# Fitting a helical minibinder to ribosomal protein uL23

The binder covers a mixed surface of bacterial large ribosomal subunit protein uL23, where helices, strands and loops set aromatic and aliphatic side chains beside acidic ones.

Target sequence: MKDPYSIIVKPHITEKSVALSYGSDRIKDEAELVRKYTFIVNRDANKIEIKQAIEAIYNKAINVTDVRTIKVLGKKRRRGQSTGYEPDRKKAIITLAKGQMLEDYGV

Starting binder, 81 residues: SAEVERYIKRLEFIMEVNIISLEERERRGADREALIRRMERFYNRFRGVLESDKARDERIRRLIEDFLARIERMIEELRRQ

Here is the predicted structure of the unmutated complex.
Amino acid sequence: MKDPYSIIVKPHITEKSVALSYGSDRIKDEAELVRKYTFIVNRDANKIEIKQAIEAIYNKAINVTDVRTIKVLGKKRRRGQSTGYEPDRKKAIITLAKGQMLEDYGV
Amino acid sequence: SAEVERYIKRLEFIMEVNIISLEERERRGADREALIRRMERFYNRFRGVLESDKARDERIRRLIEDFLARIERMIEELRRQ
């Protein structure tokens, strides 16, 4: 397996991604709550590699039940002296098993 | 060694994720006592590493100590509110 940190680059923090980490407010039982976490990942990584990498980083204590990937196309930068397109990025939204919160694991 | 470098990378990643989560929960008005209890759980988990063989490595020890000091400051700031 590739180095997990070559696959999972960093957390992706936005208002939307934070909201996903709280899960549905329609579910009152914490044990039934499904949380989702967003990361910037290697643009060549597939869903299987992403699942395995996250589980390896957290010492296989969590269960990733789904991975959704989103390709974010690089935007054209204004041409100062020598600029061009930003590199493409990939986001991954991982879904944890019911009741798991990523912050409780990994150490 | 390669094992130490891998462990340092894991600690740094998990520390970053945990800090971001704590700060965002605070911003969204999480219950203060619940937030302090969560910070204390993080403190105890990372402090446990200092009691392990991994703490023989100076870089690991220093990284953990810096993180623990940061958590302590966050708790103190919350208690002053």

The binder's first helix runs from target Tyr5 and Ile57, past Pro11 and Ile13, to Val18 and Tyr22. Its second meets target Glu103, Asp104 and Val107. All structures and binding effects here are computed predictions, not laboratory measurements.

Each variant edits the current lead, the best binder so far, and its edits carry forward only if it takes over.

## Lysine 9 to glutamine, arginine 25 to histidine, arginine 45 to lysine

How do these edits look for binding?

Result: Unremarkable, with predicted binding about unchanged. Gln9 loses the salt bridge to target Asp3. His25 removes a positive charge near target Arg35 and hydrogen-bonds to Tyr22, while Lys45 adds a bond to the backbone of target Tyr105. Gains and losses may cancel.

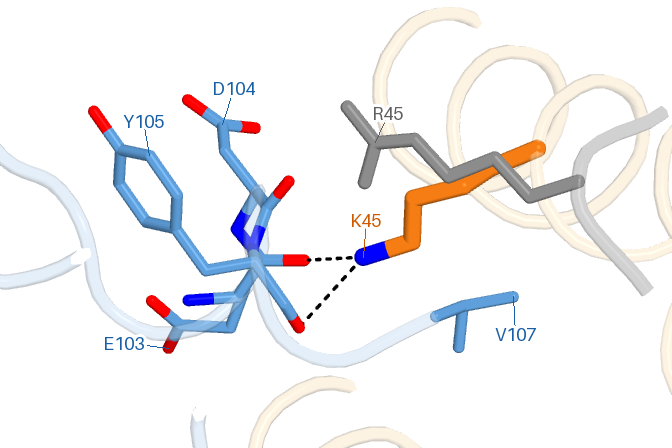
Arginine 45 to lysine, old side chain gray and new orange, with target Glu103, Asp104, Tyr105 and Val107 in blue. Dashes in these pictures mark polar contacts in a single prediction; the text follows the consensus of the predictions, so the two can differ.

## Phenylalanine 13 to lysine, isoleucine 14 to glutamate, glutamate 24 to serine

Any binding penalty from this combination?

Result: None to speak of is predicted, and no bonus either. The binder does sit differently, however. Position 13 leaves a hydrophobic patch (target Tyr5, Ile8, Phe39, Ile57 and Tyr58) for target Ile13. Glu14 hydrogen-bonds to target Tyr22, and Ser24 makes no lasting contact. A similar outcome can thus hide a different interface.

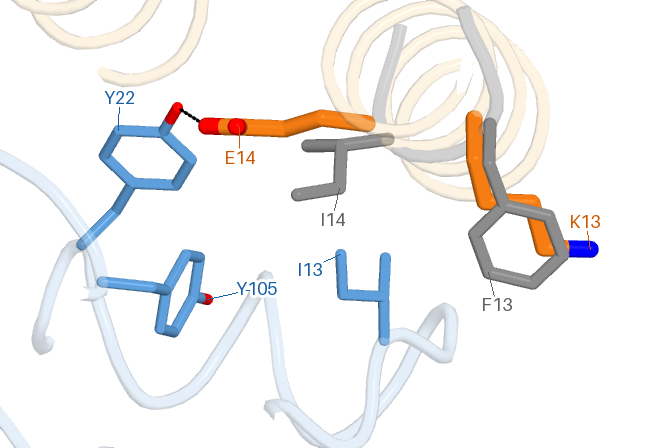
Phenylalanine 13 to lysine and isoleucine 14 to glutamate near target Ile13, Tyr22 and Tyr105, with the old binder overlaid on the new pose.

## Arginine 6 to methionine, phenylalanine 42 to tryptophan

How does this variant fare against the current lead?

Result: It is predicted to fare about equally. Met6 rests against target Tyr5, which arginine only grazes, and Trp42 adds a hydrogen bond to the backbone of target Glu103. Losing the salt bridge between binder Arg41 and target Asp104 may offset both.

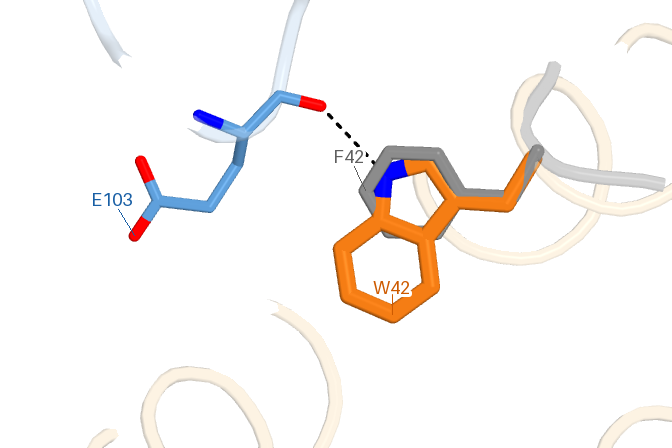
Phenylalanine 42 to tryptophan beside target Glu103.

## Arginine 10 to isoleucine, serine 21 to glutamine

True or false: these edits weaken binding?

Result: True, predicted binding weakens. Ile10 keeps the backbone hydrogen bond to target Tyr5 but loses Ile57 and Asn59, plausibly because it is short and nonpolar. Gln21 shifts its hydrogen bond from target Glu103 to the target's own Ser21, and binder Lys9 loses its salt bridge. Either edit could be responsible.

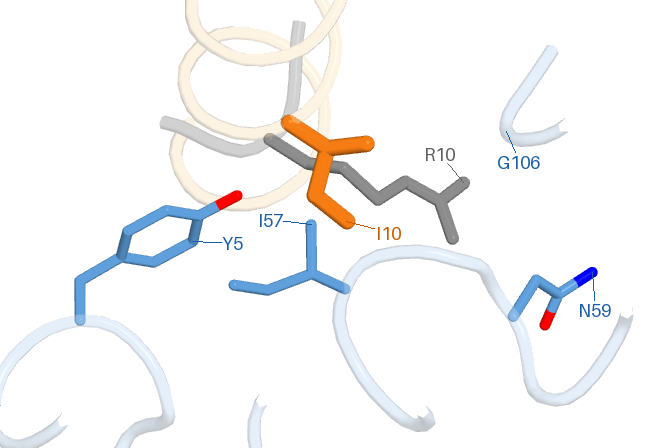
Arginine 10 to isoleucine near target Tyr5, Ile57 and Asn59.

## Arginine 6 to methionine, arginine 10 to valine, arginine 25 to serine

How does this trio look for binding?

Result: Poor; predicted binding deteriorates sharply. No reliable pose emerges, so the new contacts are unknown. Met6 is tolerated in an earlier variant, which casts suspicion on the other edits. Valine, notably, cannot reproduce Arg10's hydrogen bond to target Asn59.

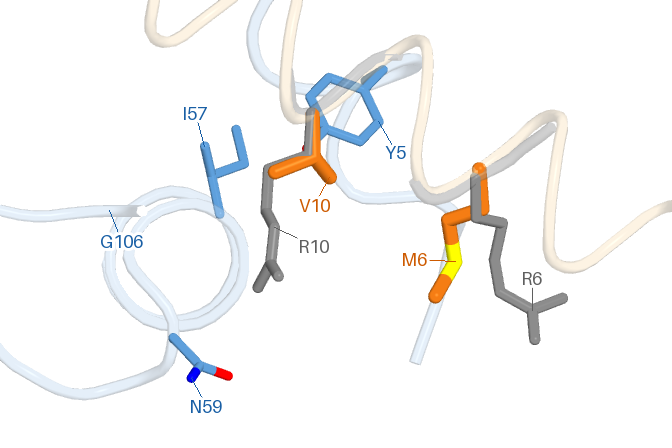
Arginine 10 to valine and arginine 6 to methionine, overlaid on the earlier pose near target Tyr5, Ile57 and Asn59.

## Arginine 10 to glycine, glutamate 24 to lysine, arginine 45 to leucine

Do these edits carry a binding penalty?

Result: Yes, a large predicted penalty. The binder's placement becomes uncertain. Glycine removes the side chain reaching target Asn59 and may loosen the helix, Lys24 reverses a charge, and leucine cannot replace Arg45's hydrogen bonds to the target backbone. Any of these might contribute.

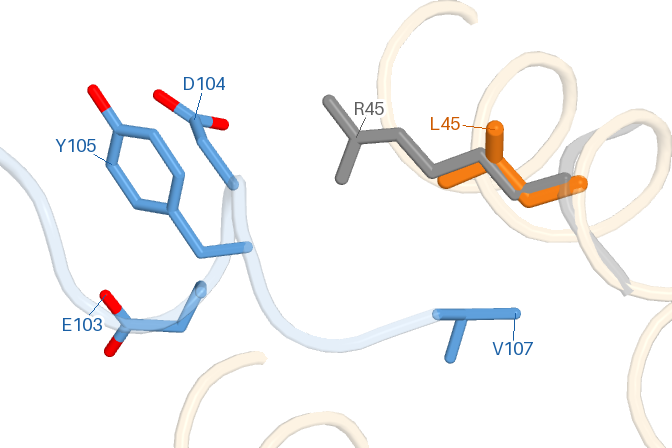
Arginine 45 to leucine, overlaid on the earlier pose near target Glu103, Asp104, Tyr105 and Val107.

## Arginine 28 to glutamate, phenylalanine 42 to methionine

How does this pair compare with the current lead?

Result: It fares far worse in the prediction. In the lead, Arg28 lies against target Tyr22 and Phe42 against target Glu103; the variant has no dependable pose. Glu28 might repel target Glu15, but losing the aromatic ring could also matter.

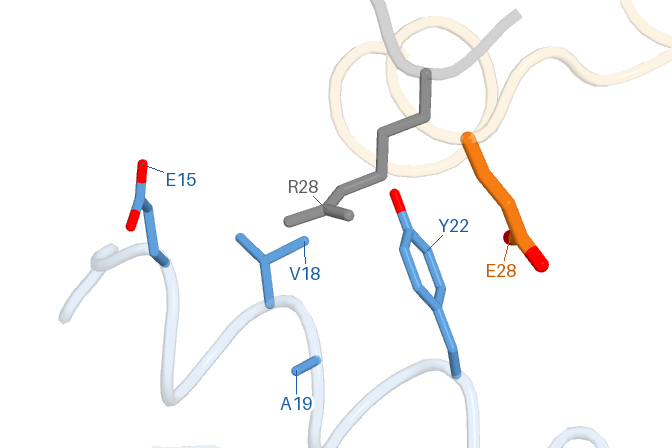
Arginine 28 to glutamate near target Glu15, Val18, Ala19 and Tyr22.

## Arginine 10 to glutamine, arginine 38 to glutamate, phenylalanine 46 to leucine

True or false: this combination makes a weaker binder?

Result: False; modelled binding barely shifts. Gln10 hydrogen-bonds to target Asn59 and the Ile57 backbone, suggesting that polar reach matters more here than charge. Leu46 preserves the contact with target Val107, and Glu38 has no steady partner. The starting design remains the lead.

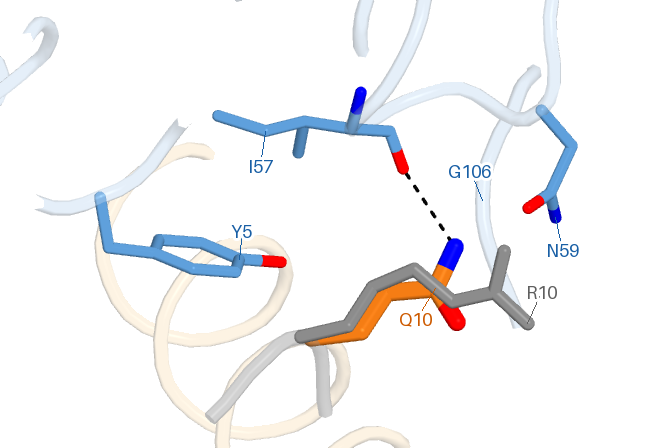
Arginine 10 to glutamine near target Tyr5, Ile57 and Asn59.

## Lysine 9 to leucine, phenylalanine 13 to aspartate, arginine 28 to proline

What is the binding outlook for these edits?

Result: Poor, with a steep predicted decline. There is no trustworthy pose, but chemistry offers suspects. Leu9 cannot form a salt bridge with target Asp3, Asp13 would push a charge into the hydrophobic patch, and Pro28 may disrupt the helix.

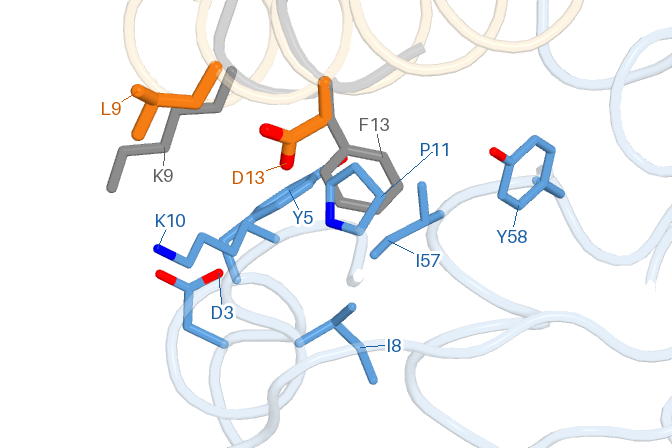
Phenylalanine 13 to aspartate and lysine 9 to leucine, overlaid on the earlier pose near target Asp3, Tyr5, Ile8 and Ile57.

## Isoleucine 20 to valine, serine 21 to methionine

Any cost to binding from this pair?

Result: None; it is a predicted bonus, and this variant becomes the current lead. Where binder Ser21 hydrogen-bonds to target Glu103, Met21 nestles against target Ile13, Val18 and Tyr37, a surface that probably suits its flexible, nonpolar chain. Val20 touches target Pro11 as well as Ile13, and binder Arg28 gains a salt bridge to target Glu15.

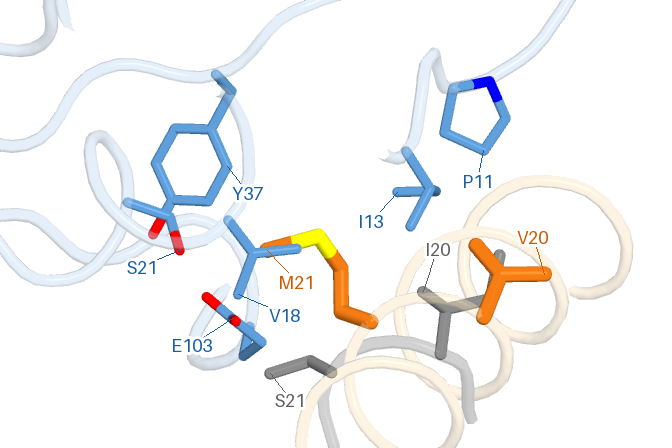
Serine 21 to methionine and isoleucine 20 to valine near target Pro11, Ile13, Val18 and Tyr37.

## Phenylalanine 13 to tryptophan, arginine 25 to methionine

How does this variant fare beside the current lead?

Result: It is predicted to fare worse. Trp13 additionally reaches target Val9, Lys10 and Tyr58, but position 25 lets go of target Val18, and Met21 of target Tyr37. The bulkier ring may disturb the fit, or Arg25 may be missed. Extra contacts do not guarantee improvement.

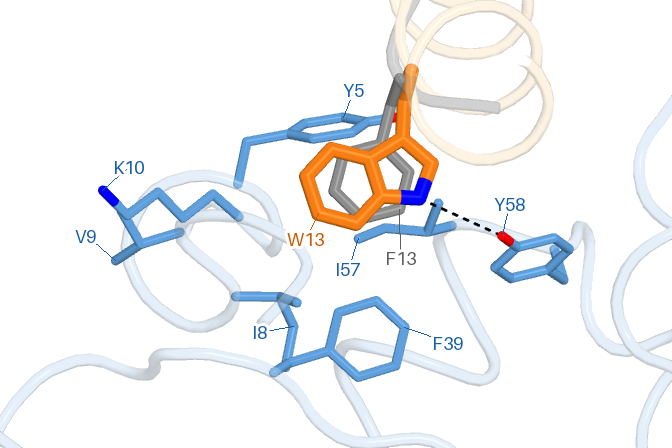
Phenylalanine 13 to tryptophan among target Tyr5, Ile8, Val9, Lys10, Phe39, Ile57 and Tyr58.

## Isoleucine 14 to leucine, arginine 45 to isoleucine

True or false: these edits loosen the binder's hold?

Result: False; computed binding hardly moves. Leu14 keeps target Tyr58 and Gly106 and adds Val107. Ile45 trades a hydrogen bond to the backbone of target Asp104 for contact with Val107, so nonpolar packing may compensate here.

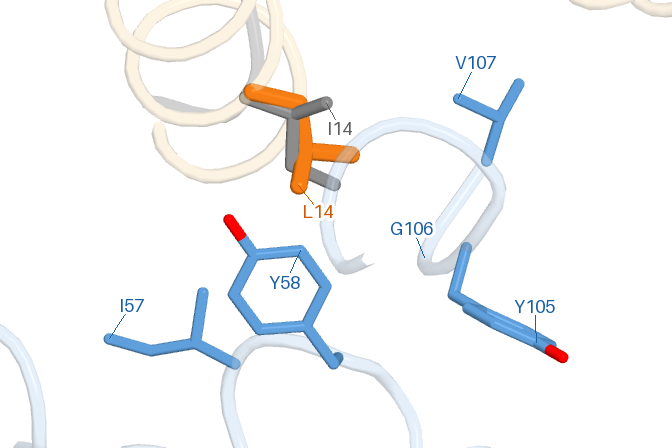
Isoleucine 14 to leucine near target Tyr58, Gly106 and Val107.

## Alanine 30 to glutamate, methionine 39 to alanine

How does this pair look for binding?

Result: Promising: predicted binding improves, and both edits carry forward. In the binder's loop, Ala30 only brushes target Tyr22, whereas the longer, polar Glu30 leans on it and forms a hydrogen bond. Binder Arg27 replaces Arg28 in the salt bridge to target Glu15. Position 39 has no stable target contact before or after, so any contribution is presumably indirect.

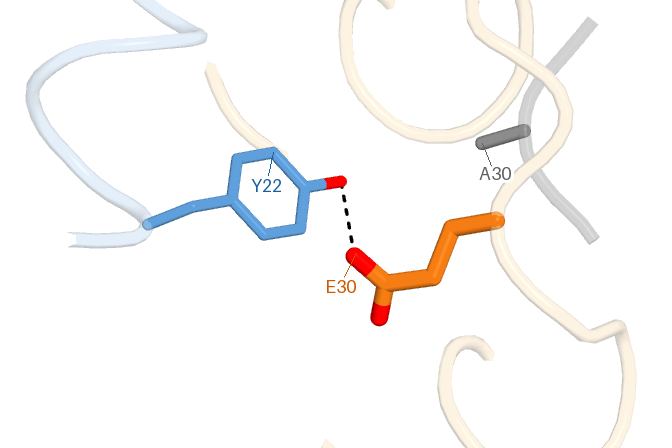
Alanine 30 to glutamate beside target Tyr22.

## Glutamate 5 to aspartate, valine 20 to serine

Is there a binding penalty for these edits?

Result: No, a gain is predicted, making this the current lead. Ser20 keeps target Ile13 but releases Pro11, while position 5 still has no lasting contact. Binder Glu24 now meets target Thr14 and hydrogen-bonds to the Glu15 backbone, although binder Arg27 loses its salt bridge. Perhaps the smaller serine lets the helix settle closer.

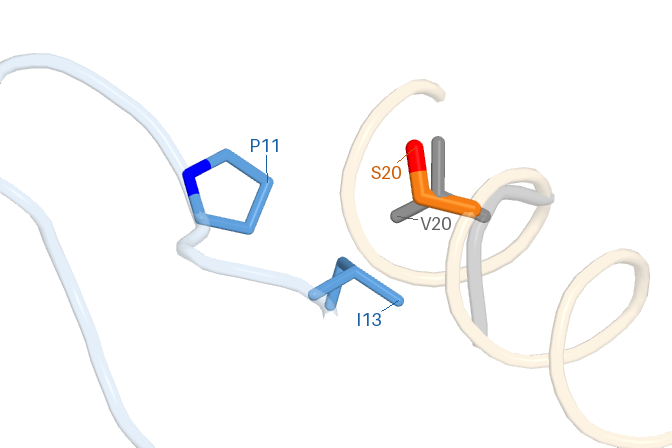
Valine 20 to serine near target Pro11 and Ile13.

## Methionine 21 to serine, arginine 41 to lysine

How does this variant stand against the current lead?

Result: Its predicted binding is far worse. Lys41 preserves the salt bridge to target Asp104, but serine gives up methionine's packing against target Ile13, Val18 and Tyr37, making position 21 the likelier cause. Binder Arg25 also loses a salt bridge to target Glu103.

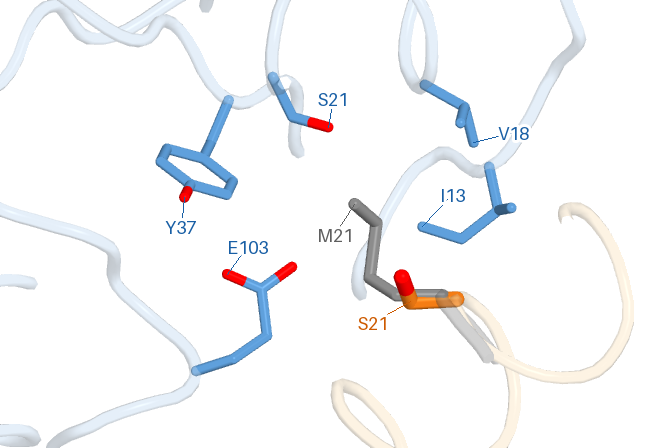
Methionine 21 to serine near target Ile13, Val18, Tyr37 and Glu103.

## Arginine 6 to glutamate, valine 17 to phenylalanine, asparagine 18 to leucine

True or false: this trio weakens binding?

Result: False, predicted binding strengthens, and the variant takes the lead. Val17 touches only target Pro11, whereas Phe17 also spans Ile13, Tyr37, Leu102 and Glu103. The ring plausibly fills spare hydrophobic space, covering target Tyr37 as binder Met21 leaves it. Leu18 retains contact with target Glu103, and Glu6 merely skims target Tyr5. The edits' separate contributions are unknown.

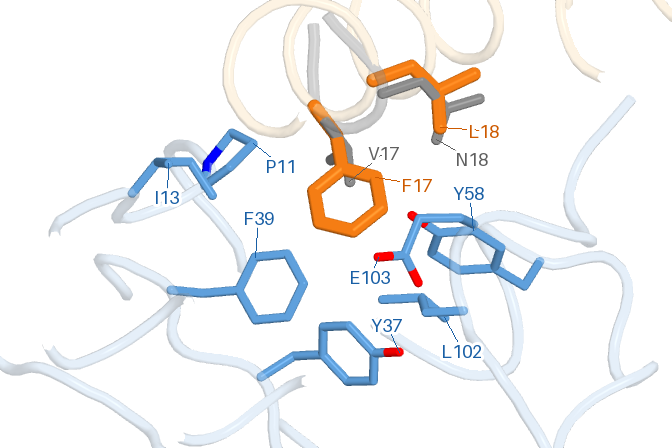
Valine 17 to phenylalanine and asparagine 18 to leucine near target Pro11, Ile13, Tyr37, Leu102 and Glu103.

## What this target wants from a binder

That last variant is the best overall, with a confidently modelled interface and far better predicted binding than the start.

Final binder: SAEVDEYIKRLEFIMEFLISMLEERERRGEDREALIRRAERFYNRFRGVLESDKARDERIRRLIEDFLARIERMIEELRRQ

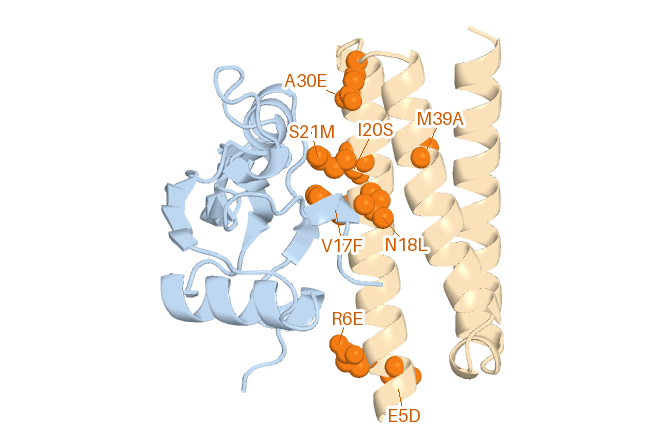
The final complex, target pale blue and binder pale orange, with side chains that differ from the start as orange spheres.

The predictions favor a hydrophobic stripe along the binder's first helix. Phe13 sits in the patch around target Phe39, isoleucine or leucine at 14 meets target Tyr58, and Phe17 and Met21 cover target Ile13, with small Ser20 alongside.

Around that stripe, they favor polar partners: arginine or glutamine at binder position 10, Glu24 for the backbone of target Glu15, Arg25 for target Glu103, and Glu30 for target Tyr22. The second helix appears more permissive, accepting tryptophan at 42, lysine or isoleucine at 45, and leucine at 46.

Because edits come in groups, these preferences remain inferences. With that caution, the predictions argue against glycine or branched nonpolar residues at binder position 10, aspartate or tryptophan at 13, serine or glutamine at 21, and glutamate or proline at 28.